# A minibinder against an SH2 domain-containing protein

The binder covered a stretch of β-sheet, its flanking loops and the edge of a helix on an SH2 domain-containing protein from Rotaria. Binder helices 2 and 3 rested against one loop, while the C-terminal tail lay across the strands. All structures and binding outcomes described here came from computation, not experiment.

Target sequence: MVMEGFNIDYLGNWNAMNSHDVYKEKWFHGKISRDEAELLLHHSGDFLVRESAKIPGQFILSGRYKDQYKHLLLVDPEGIIRTKDYEFDSIQHLISYHKSGNIPIVSADSELLLQTPVLRSK

Starting binder: MSRRILSEEAAEEIRRRFKGSDADELYLIIRALRRIAREVRDPEARELIREIIRVLLEVYLGNQFKSGE

Folding the sequences together gives this model.
Amino acid sequence: MVMEGFNIDYLGNWNAMNSHDVYKEKWFHGKISRDEAELLLHHSGDFLVRESAKIPGQFILSGRYKDQYKHLLLVDPEGIIRTKDYEFDSIQHLISYHKSGNIPIVSADSELLLQTPVLRSK
Amino acid sequence: MSRRILSEEAAEEIRRRFKGSDADELYLIIRALRRIAREVRDPEARELIREIIRVLLEVYLGNQFKSGE
């Protein structure tokens, strides 16, 4: 795992990324592909977070809900972690809010409920 | 024109044009526009670009589940 991600945050300091805390989370799987993530999502409510291979500093929430796979970009183009309805101070906060509250993430006609984190085996 | 720069008609055309776009594509477009806005010296032109970004961000947030990744 490479720590250089902290150095590319142009929001004024590398502390604003808090991305090193994401790397410690057991639901974080690194740069696995979309297809690899879907193989790990077995039941409705399963979710994990992975790092985008295409966009530096971007993270993707991957989940399975009602037998559909959903993949959501977590960092907006201004570097803000938010959904349409709420702004969060970290990815961990976004996940905790939706999981603990049993609150679906909704955008357009898509939704995703976060129930069971898929934990990284190694 | 109450905002003085981007008309509501133009804003609605932008929303319609990009409604079906992938979120990762919109992400890159908005990032490029933000870079351009930092380089533009004319304040009125810069504010127009920021108004366009604001409209595109609305579309992006509506399309967050539409990623190529």

Each trial made substitutions in the template, the best binder so far, and was compared with it.

## Helix 3 and the tail

Trial 1 combined G62E and Q64L. The G62 backbone had hydrogen-bonded to target S107, while Q64 touched target L72 and bonded to the backbones of target L73 and R82. The pair ranked better and became the template. E62 kept its bond and reached target K84, and L64 retained only the L72 contact. An acid near lysine or a leucine against leucine may have helped, but neither was tested alone.

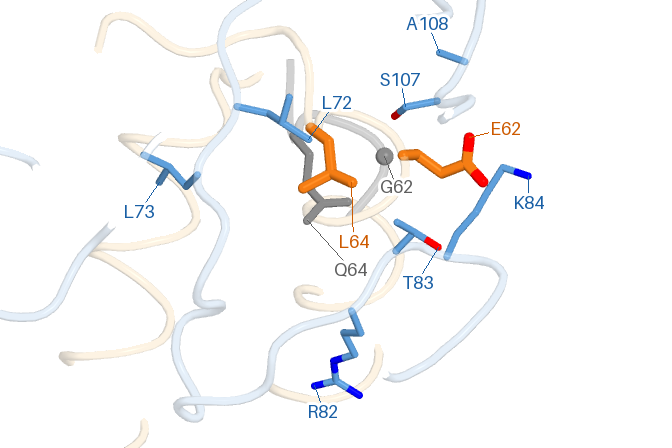
Q64L and G62E near target L72, K84 and S107, with old side chains gray, new ones orange and target residues blue. These views use one predicted model apiece and draw its polar contacts as dashes; the description keeps to bonds found in a majority of the models.

Trial 2 made E69R at the tail's tip, where glutamate touched target K54, I60 and L73 and hydrogen-bonded to S52 and, through its backbone, R50. The substitution was predicted to impair binding severely. R69 held no stable contact, probably because a positive charge suited this basic site poorly.

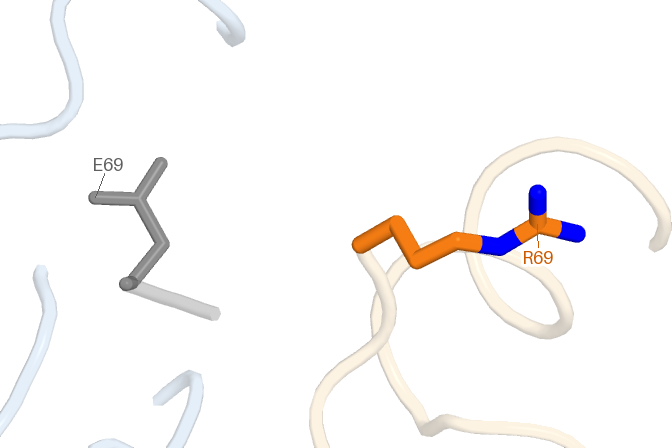
E69R, with the old binder laid onto the new pose and no target residue close enough to draw.

## The helical face over target P77

Trial 3 introduced R31V and R34A in helix 2, with L57Y and Y60S in helix 3. All four original residues had contacted target P77. The variant was far less likely to bind, by the model, and could not be placed reliably. The helices may have lost their fit around the proline.

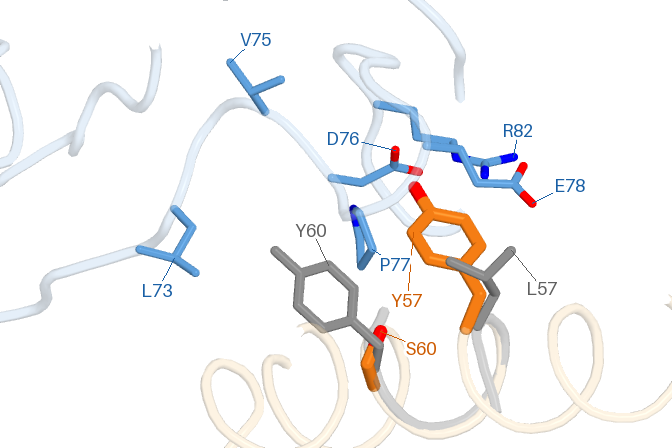
L57Y and Y60S, laid onto the earlier pose near target D76, P77 and E78.

Trial 4 paired Y27N with N63L. Y27, in helix 2, had lain against target I55, L73, D76 and P77, whereas N63 only grazed target S107. This design ranked far worse. N27 bonded to the target V75 backbone but kept only P77 among its old partners, and L63 remained peripheral. Loss of the broad aromatic surface was the likelier cause.

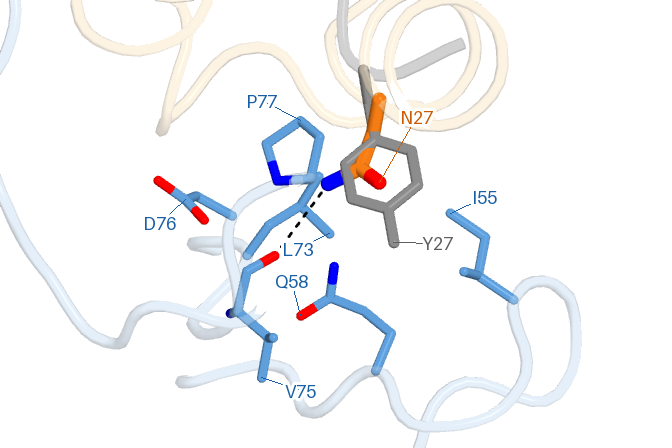
Y27N beside target I55, L73, V75 and P77.

Trial 5 combined Y27N with E62I, replacing the glutamate that met target K84 and S107. The pair was expected to reduce affinity greatly. I62 gained packing and a backbone hydrogen bond with target A108, while N27 touched only target P77. The shared result again suggested that asparagine was too small at position 27.

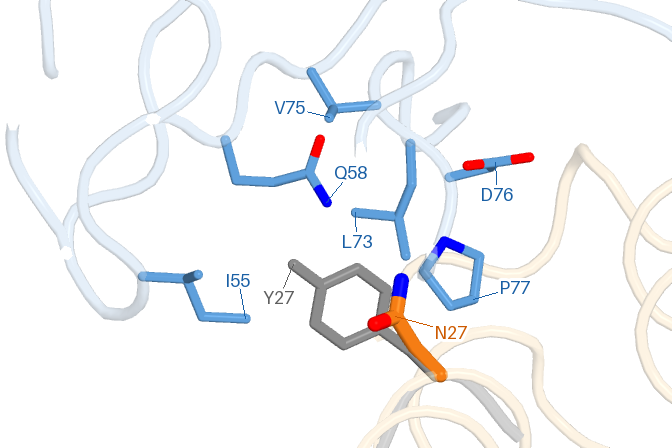
Y27N near target I55, D76 and P77.

## The pocket around binder position 65

Trial 6 made I30F, R31E, F65Y and E69R. I30 and R31 had touched target P77, E69 had occupied the basic site, and F65 had nestled among target residues including K70, L72, I105 and L112. The variant ranked far worse, with no dependable pose. E69R had been damaging alone, so the effects of the others remained unclear.

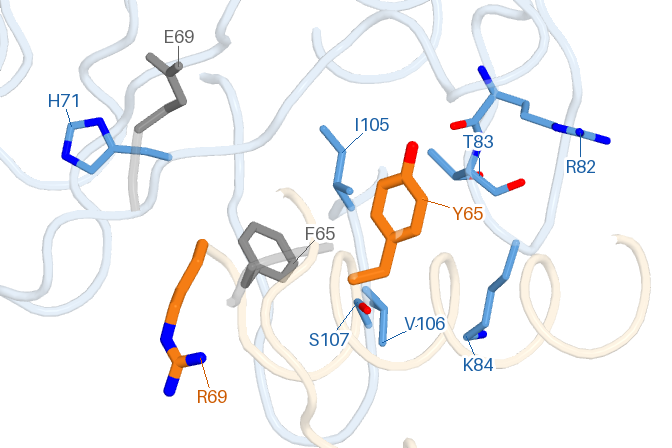
F65Y and E69R, laid onto the earlier pose, with target H71, I105 and S107.

Trial 7 changed only that pocket phenylalanine, through F65R. Binding became far less likely, by the model, and no reliable arrangement emerged. Burying a charge among leucine and isoleucine side chains was probably costly.

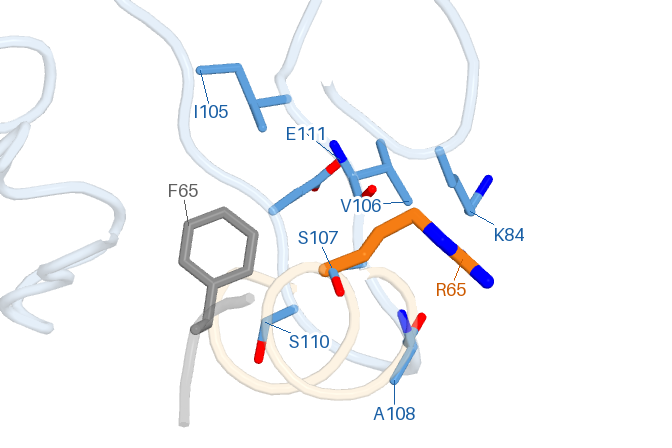
F65R, laid onto the earlier pose near target I105, S107 and E111.

Trial 8 tried F65M in the same pocket. Predicted binding was essentially unchanged, and the template kept F65. Methionine preserved the ring's contacts except target S107, suggesting that a flexible nonpolar chain could stand in for an aromatic one.

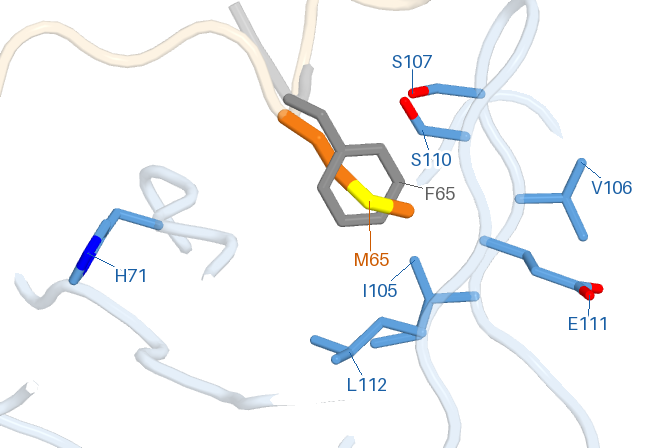
F65M among target I105, V106 and L112.

## The helices and the tip of the tail

Trial 9 made D24W in helix 2, where aspartate had only brushed target L73. The substitution was expected to reduce affinity. W24 packed against target I55, I60 and L73, while binder E69 lost its L73 contact. The bulky ring may have competed with the tail for space.

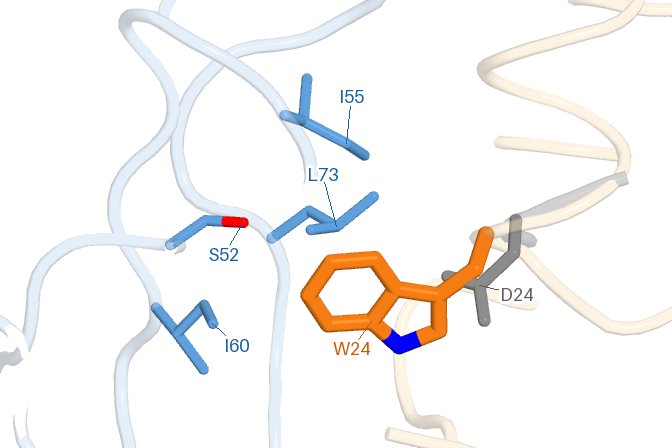
D24W beside target I55, I60 and L73.

Trial 10 joined Y60I to E69F. Y60 had rested on target D76 and P77, and E69 had bonded to target S52. The design ranked far worse. The isoleucine touched only P77, and F69 added target I55 but lost the S52 bond. Nonpolar packing at the tip apparently could not offset these losses.

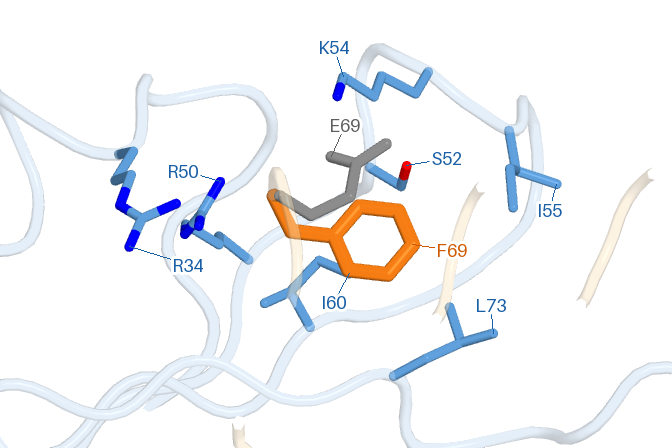
E69F among target R50, S52, K54 and I55.

Trial 11 applied Y27I and E69L to the ring over target P77 and the glutamate beside target S52. A large impairment of binding was predicted. I27 lost target I55 and D76, while L69 kept its packing but exchanged its hydrogen bonds for a backbone bond to target R34. Either substitution could have been responsible.

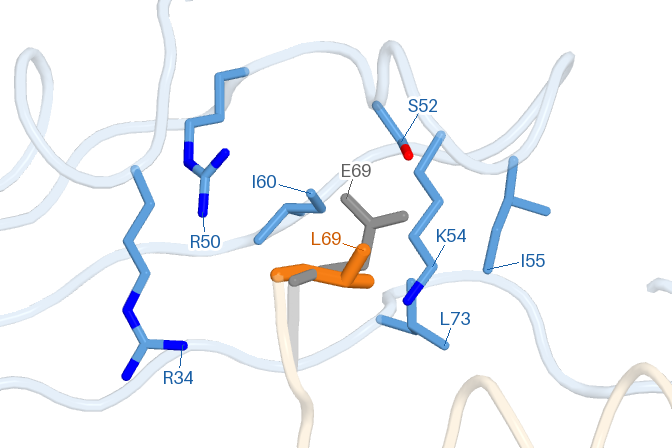
E69L near target R34, S52 and K54.

Trial 12 made E47Q at a helix 3 position without lasting target contact. It ranked about the same and was not retained. Q47 also stayed clear of the target, which probably explained why removing the charge mattered little.

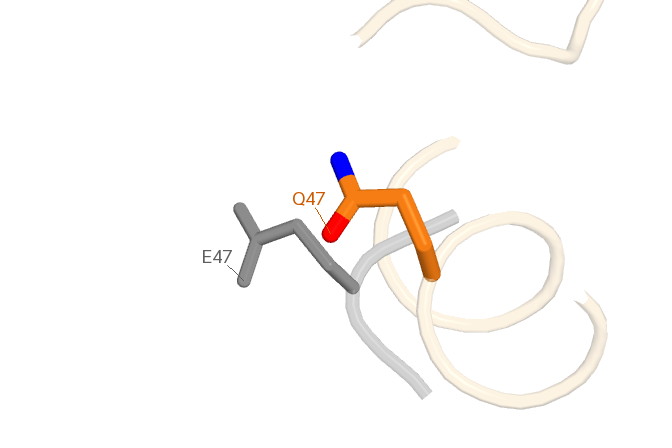
E47Q, with no target residue near enough to draw.

Trial 13 combined L57Q and L61M in helix 3. L57 had touched target P77 and E78, and L61 had met target K84 and S107. Expected affinity was about the same, so both leucines stayed. Q57 hydrogen-bonded to target D76 and M61 shifted onto target R82 and T83, perhaps trading contacts of similar value.

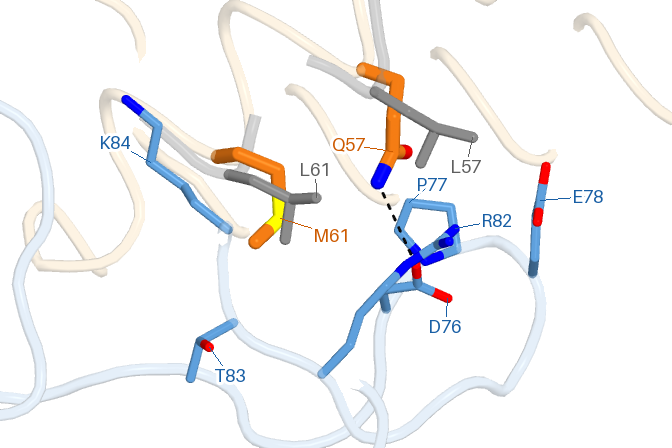
L61M and L57Q near target D76, R82 and T83.

Trial 14 introduced Y27H, L61N, G68E and E69L. The original residues' partners included target I55, K84, R34 (faintly) and S52, respectively. The variant was much less likely to bind, by the model. The side chains gave up their respective I55, K84 and S52 contacts, while E68 hardly engaged target R34. Several losses may have added up.

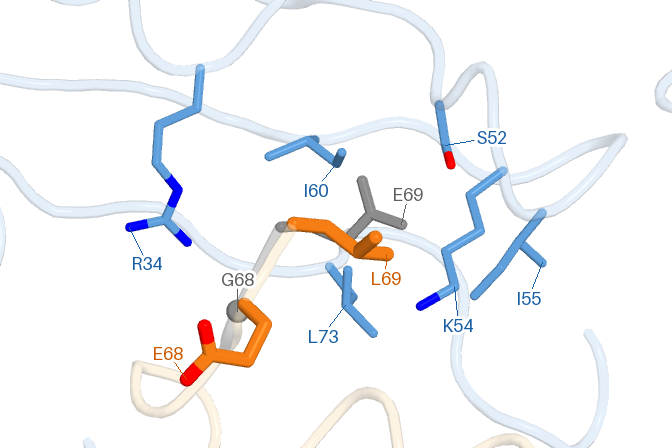
E69L and G68E beside target R34, S52 and K54.

Trial 15 paired Y60H, at the ring on target D76 and P77, with G68D, at the glycine skimming target R34. It ranked worse. H60 kept only P77, and although the D68 backbone bonded to target R34, binder E69 lost its bond to target R50. A smaller ring or a shifted tail could have accounted for this.

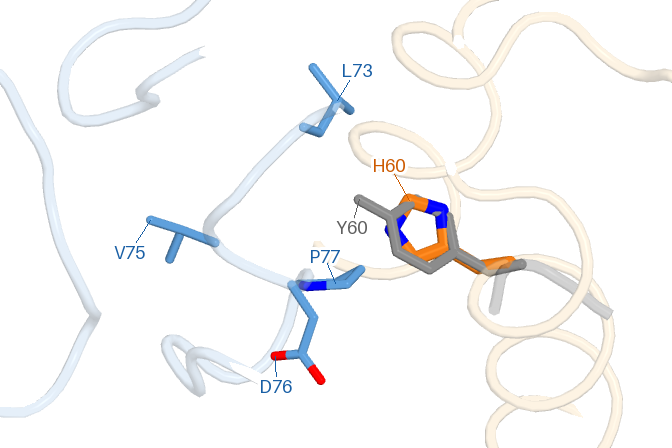
Y60H near target L73, D76 and P77.

Trial 16 made R31Y, R34Y and L57D, at residues contacting target P77, together with E69S at the basic site. The set was predicted to impair binding greatly. Y31 scarcely reached P77, Y34 hydrogen-bonded to target E78, and D57 formed a salt bridge with target R82 but lay near target D76. S69 kept only the backbone bond to target R50. Repulsion between acids and an underfilled basic site were plausible causes.

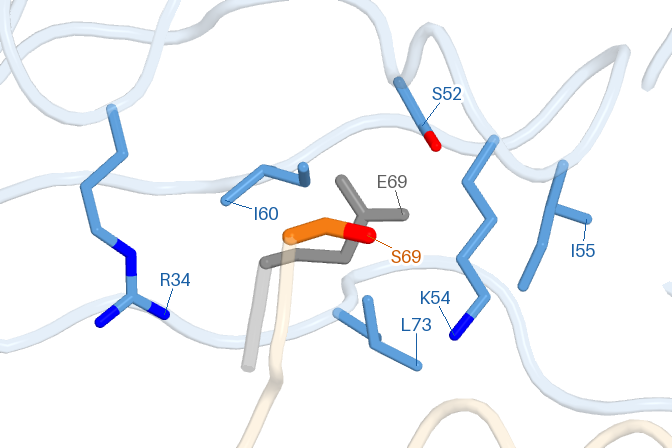
E69S among target S52, K54 and I60.

Trial 17 combined R34L and E69K. Binder R34 had contacted target P77 and E78, and E69 had lain against target K54. The pair was expected to reduce affinity. L34 rested on P77, while K69 merely grazed target R34, again suggesting charge repulsion. The contacts did not explain why the penalty was milder than with E69R.

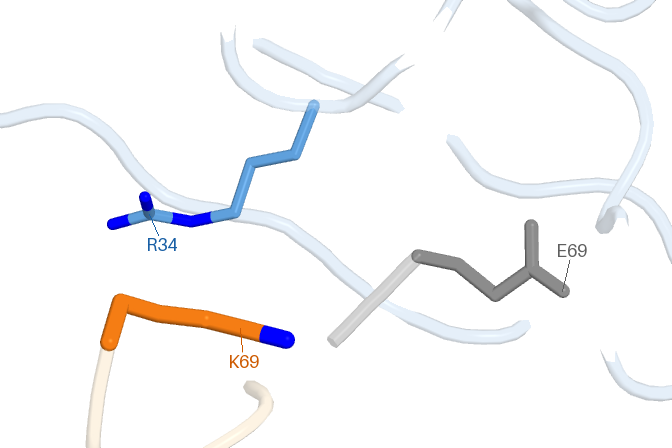
E69K near target R34, with the old binder laid onto the new pose.

## The strand beneath the tail

Trial 18 made S67V, where serine had contributed only a backbone hydrogen bond to target R34. The substitution was predicted to improve binding and entered the template. V67 kept that bond and packed against target H71, L72 and L73. Valine is nonpolar and favors extended backbones, which probably suited this strand.

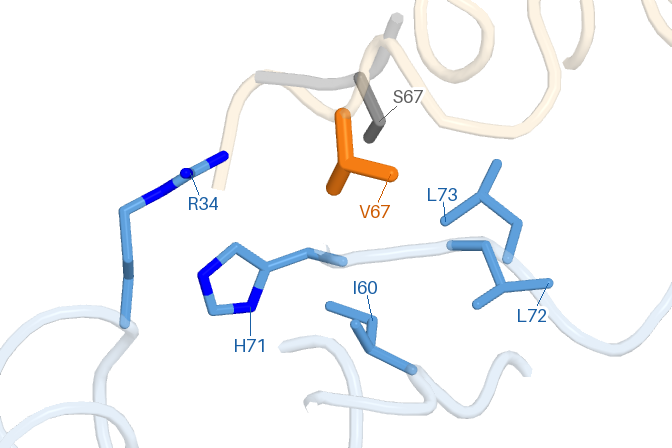
S67V beside target R34, H71, L72 and L73.

Trial 19 introduced L28F, V40T, Y60F and F65L. L28 had brushed target K54 and I55, and V40 sat in a loop without stable target contact. Y60 had covered target L73, D76 and P77 and bonded to the V75 backbone, while F65 filled its pocket. The variant ranked better and became the template. F60 kept its packing without the hydrogen bond, L65 preserved the pocket contacts, and neither F28 nor T40 engaged the target steadily. Binder L61 and E62 lost their bonds to target S107 but gained target T83 and A108, respectively. A subtly better fit was possible, though no single substitution could be credited.

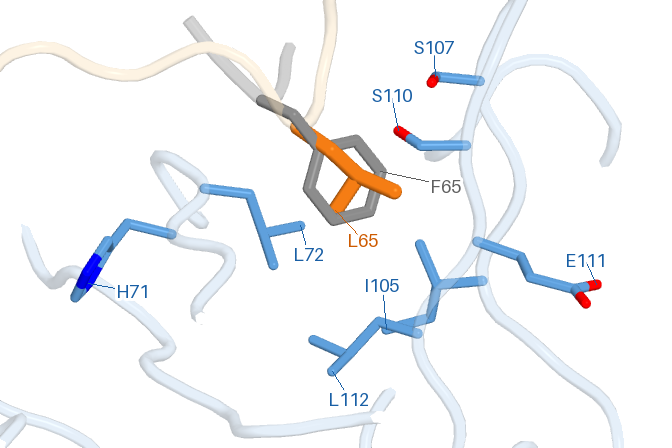
F65L among target L72, I105 and L112.

## The whole interface

The best design carried L28F, V40T, Y60F, G62E, Q64L, F65L and S67V. It ranked far better than the starting binder, and its interface was predicted with confidence.

Final binder: MSRRILSEEAAEEIRRRFKGSDADELYFIIRALRRIARETRDPEARELIREIIRVLLEVFLENLLKVGE

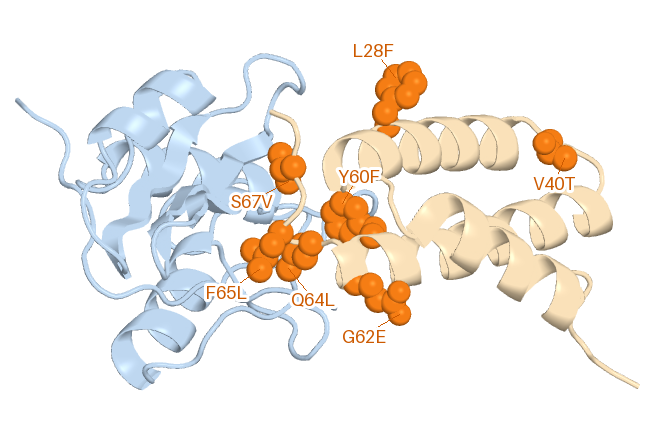
The final complex, with the target pale blue, the binder pale orange and side chains that differ from the start as orange spheres.

The predictions favored a binder that covered the target's P77 loop with large aromatic rings at positions 27 and 60, supported by binder I30, R31, R34 and L57. Along the tail, they favored nonpolar side chains: leucine at 64, leucine, phenylalanine or methionine in the pocket at 65, and valine against the strand at 67. Glutamate was preferred at 69, beside target R50, S52 and K54, and every variant that replaced it ranked lower.

Single substitutions argued most directly against arginine at 65 or 69 and tryptophan at 24. Combined substitutions also suggested avoiding smaller side chains, such as asparagine or serine, in place of the rings at 27 and 60, where isoleucine and histidine likewise appeared only in lower-ranked designs.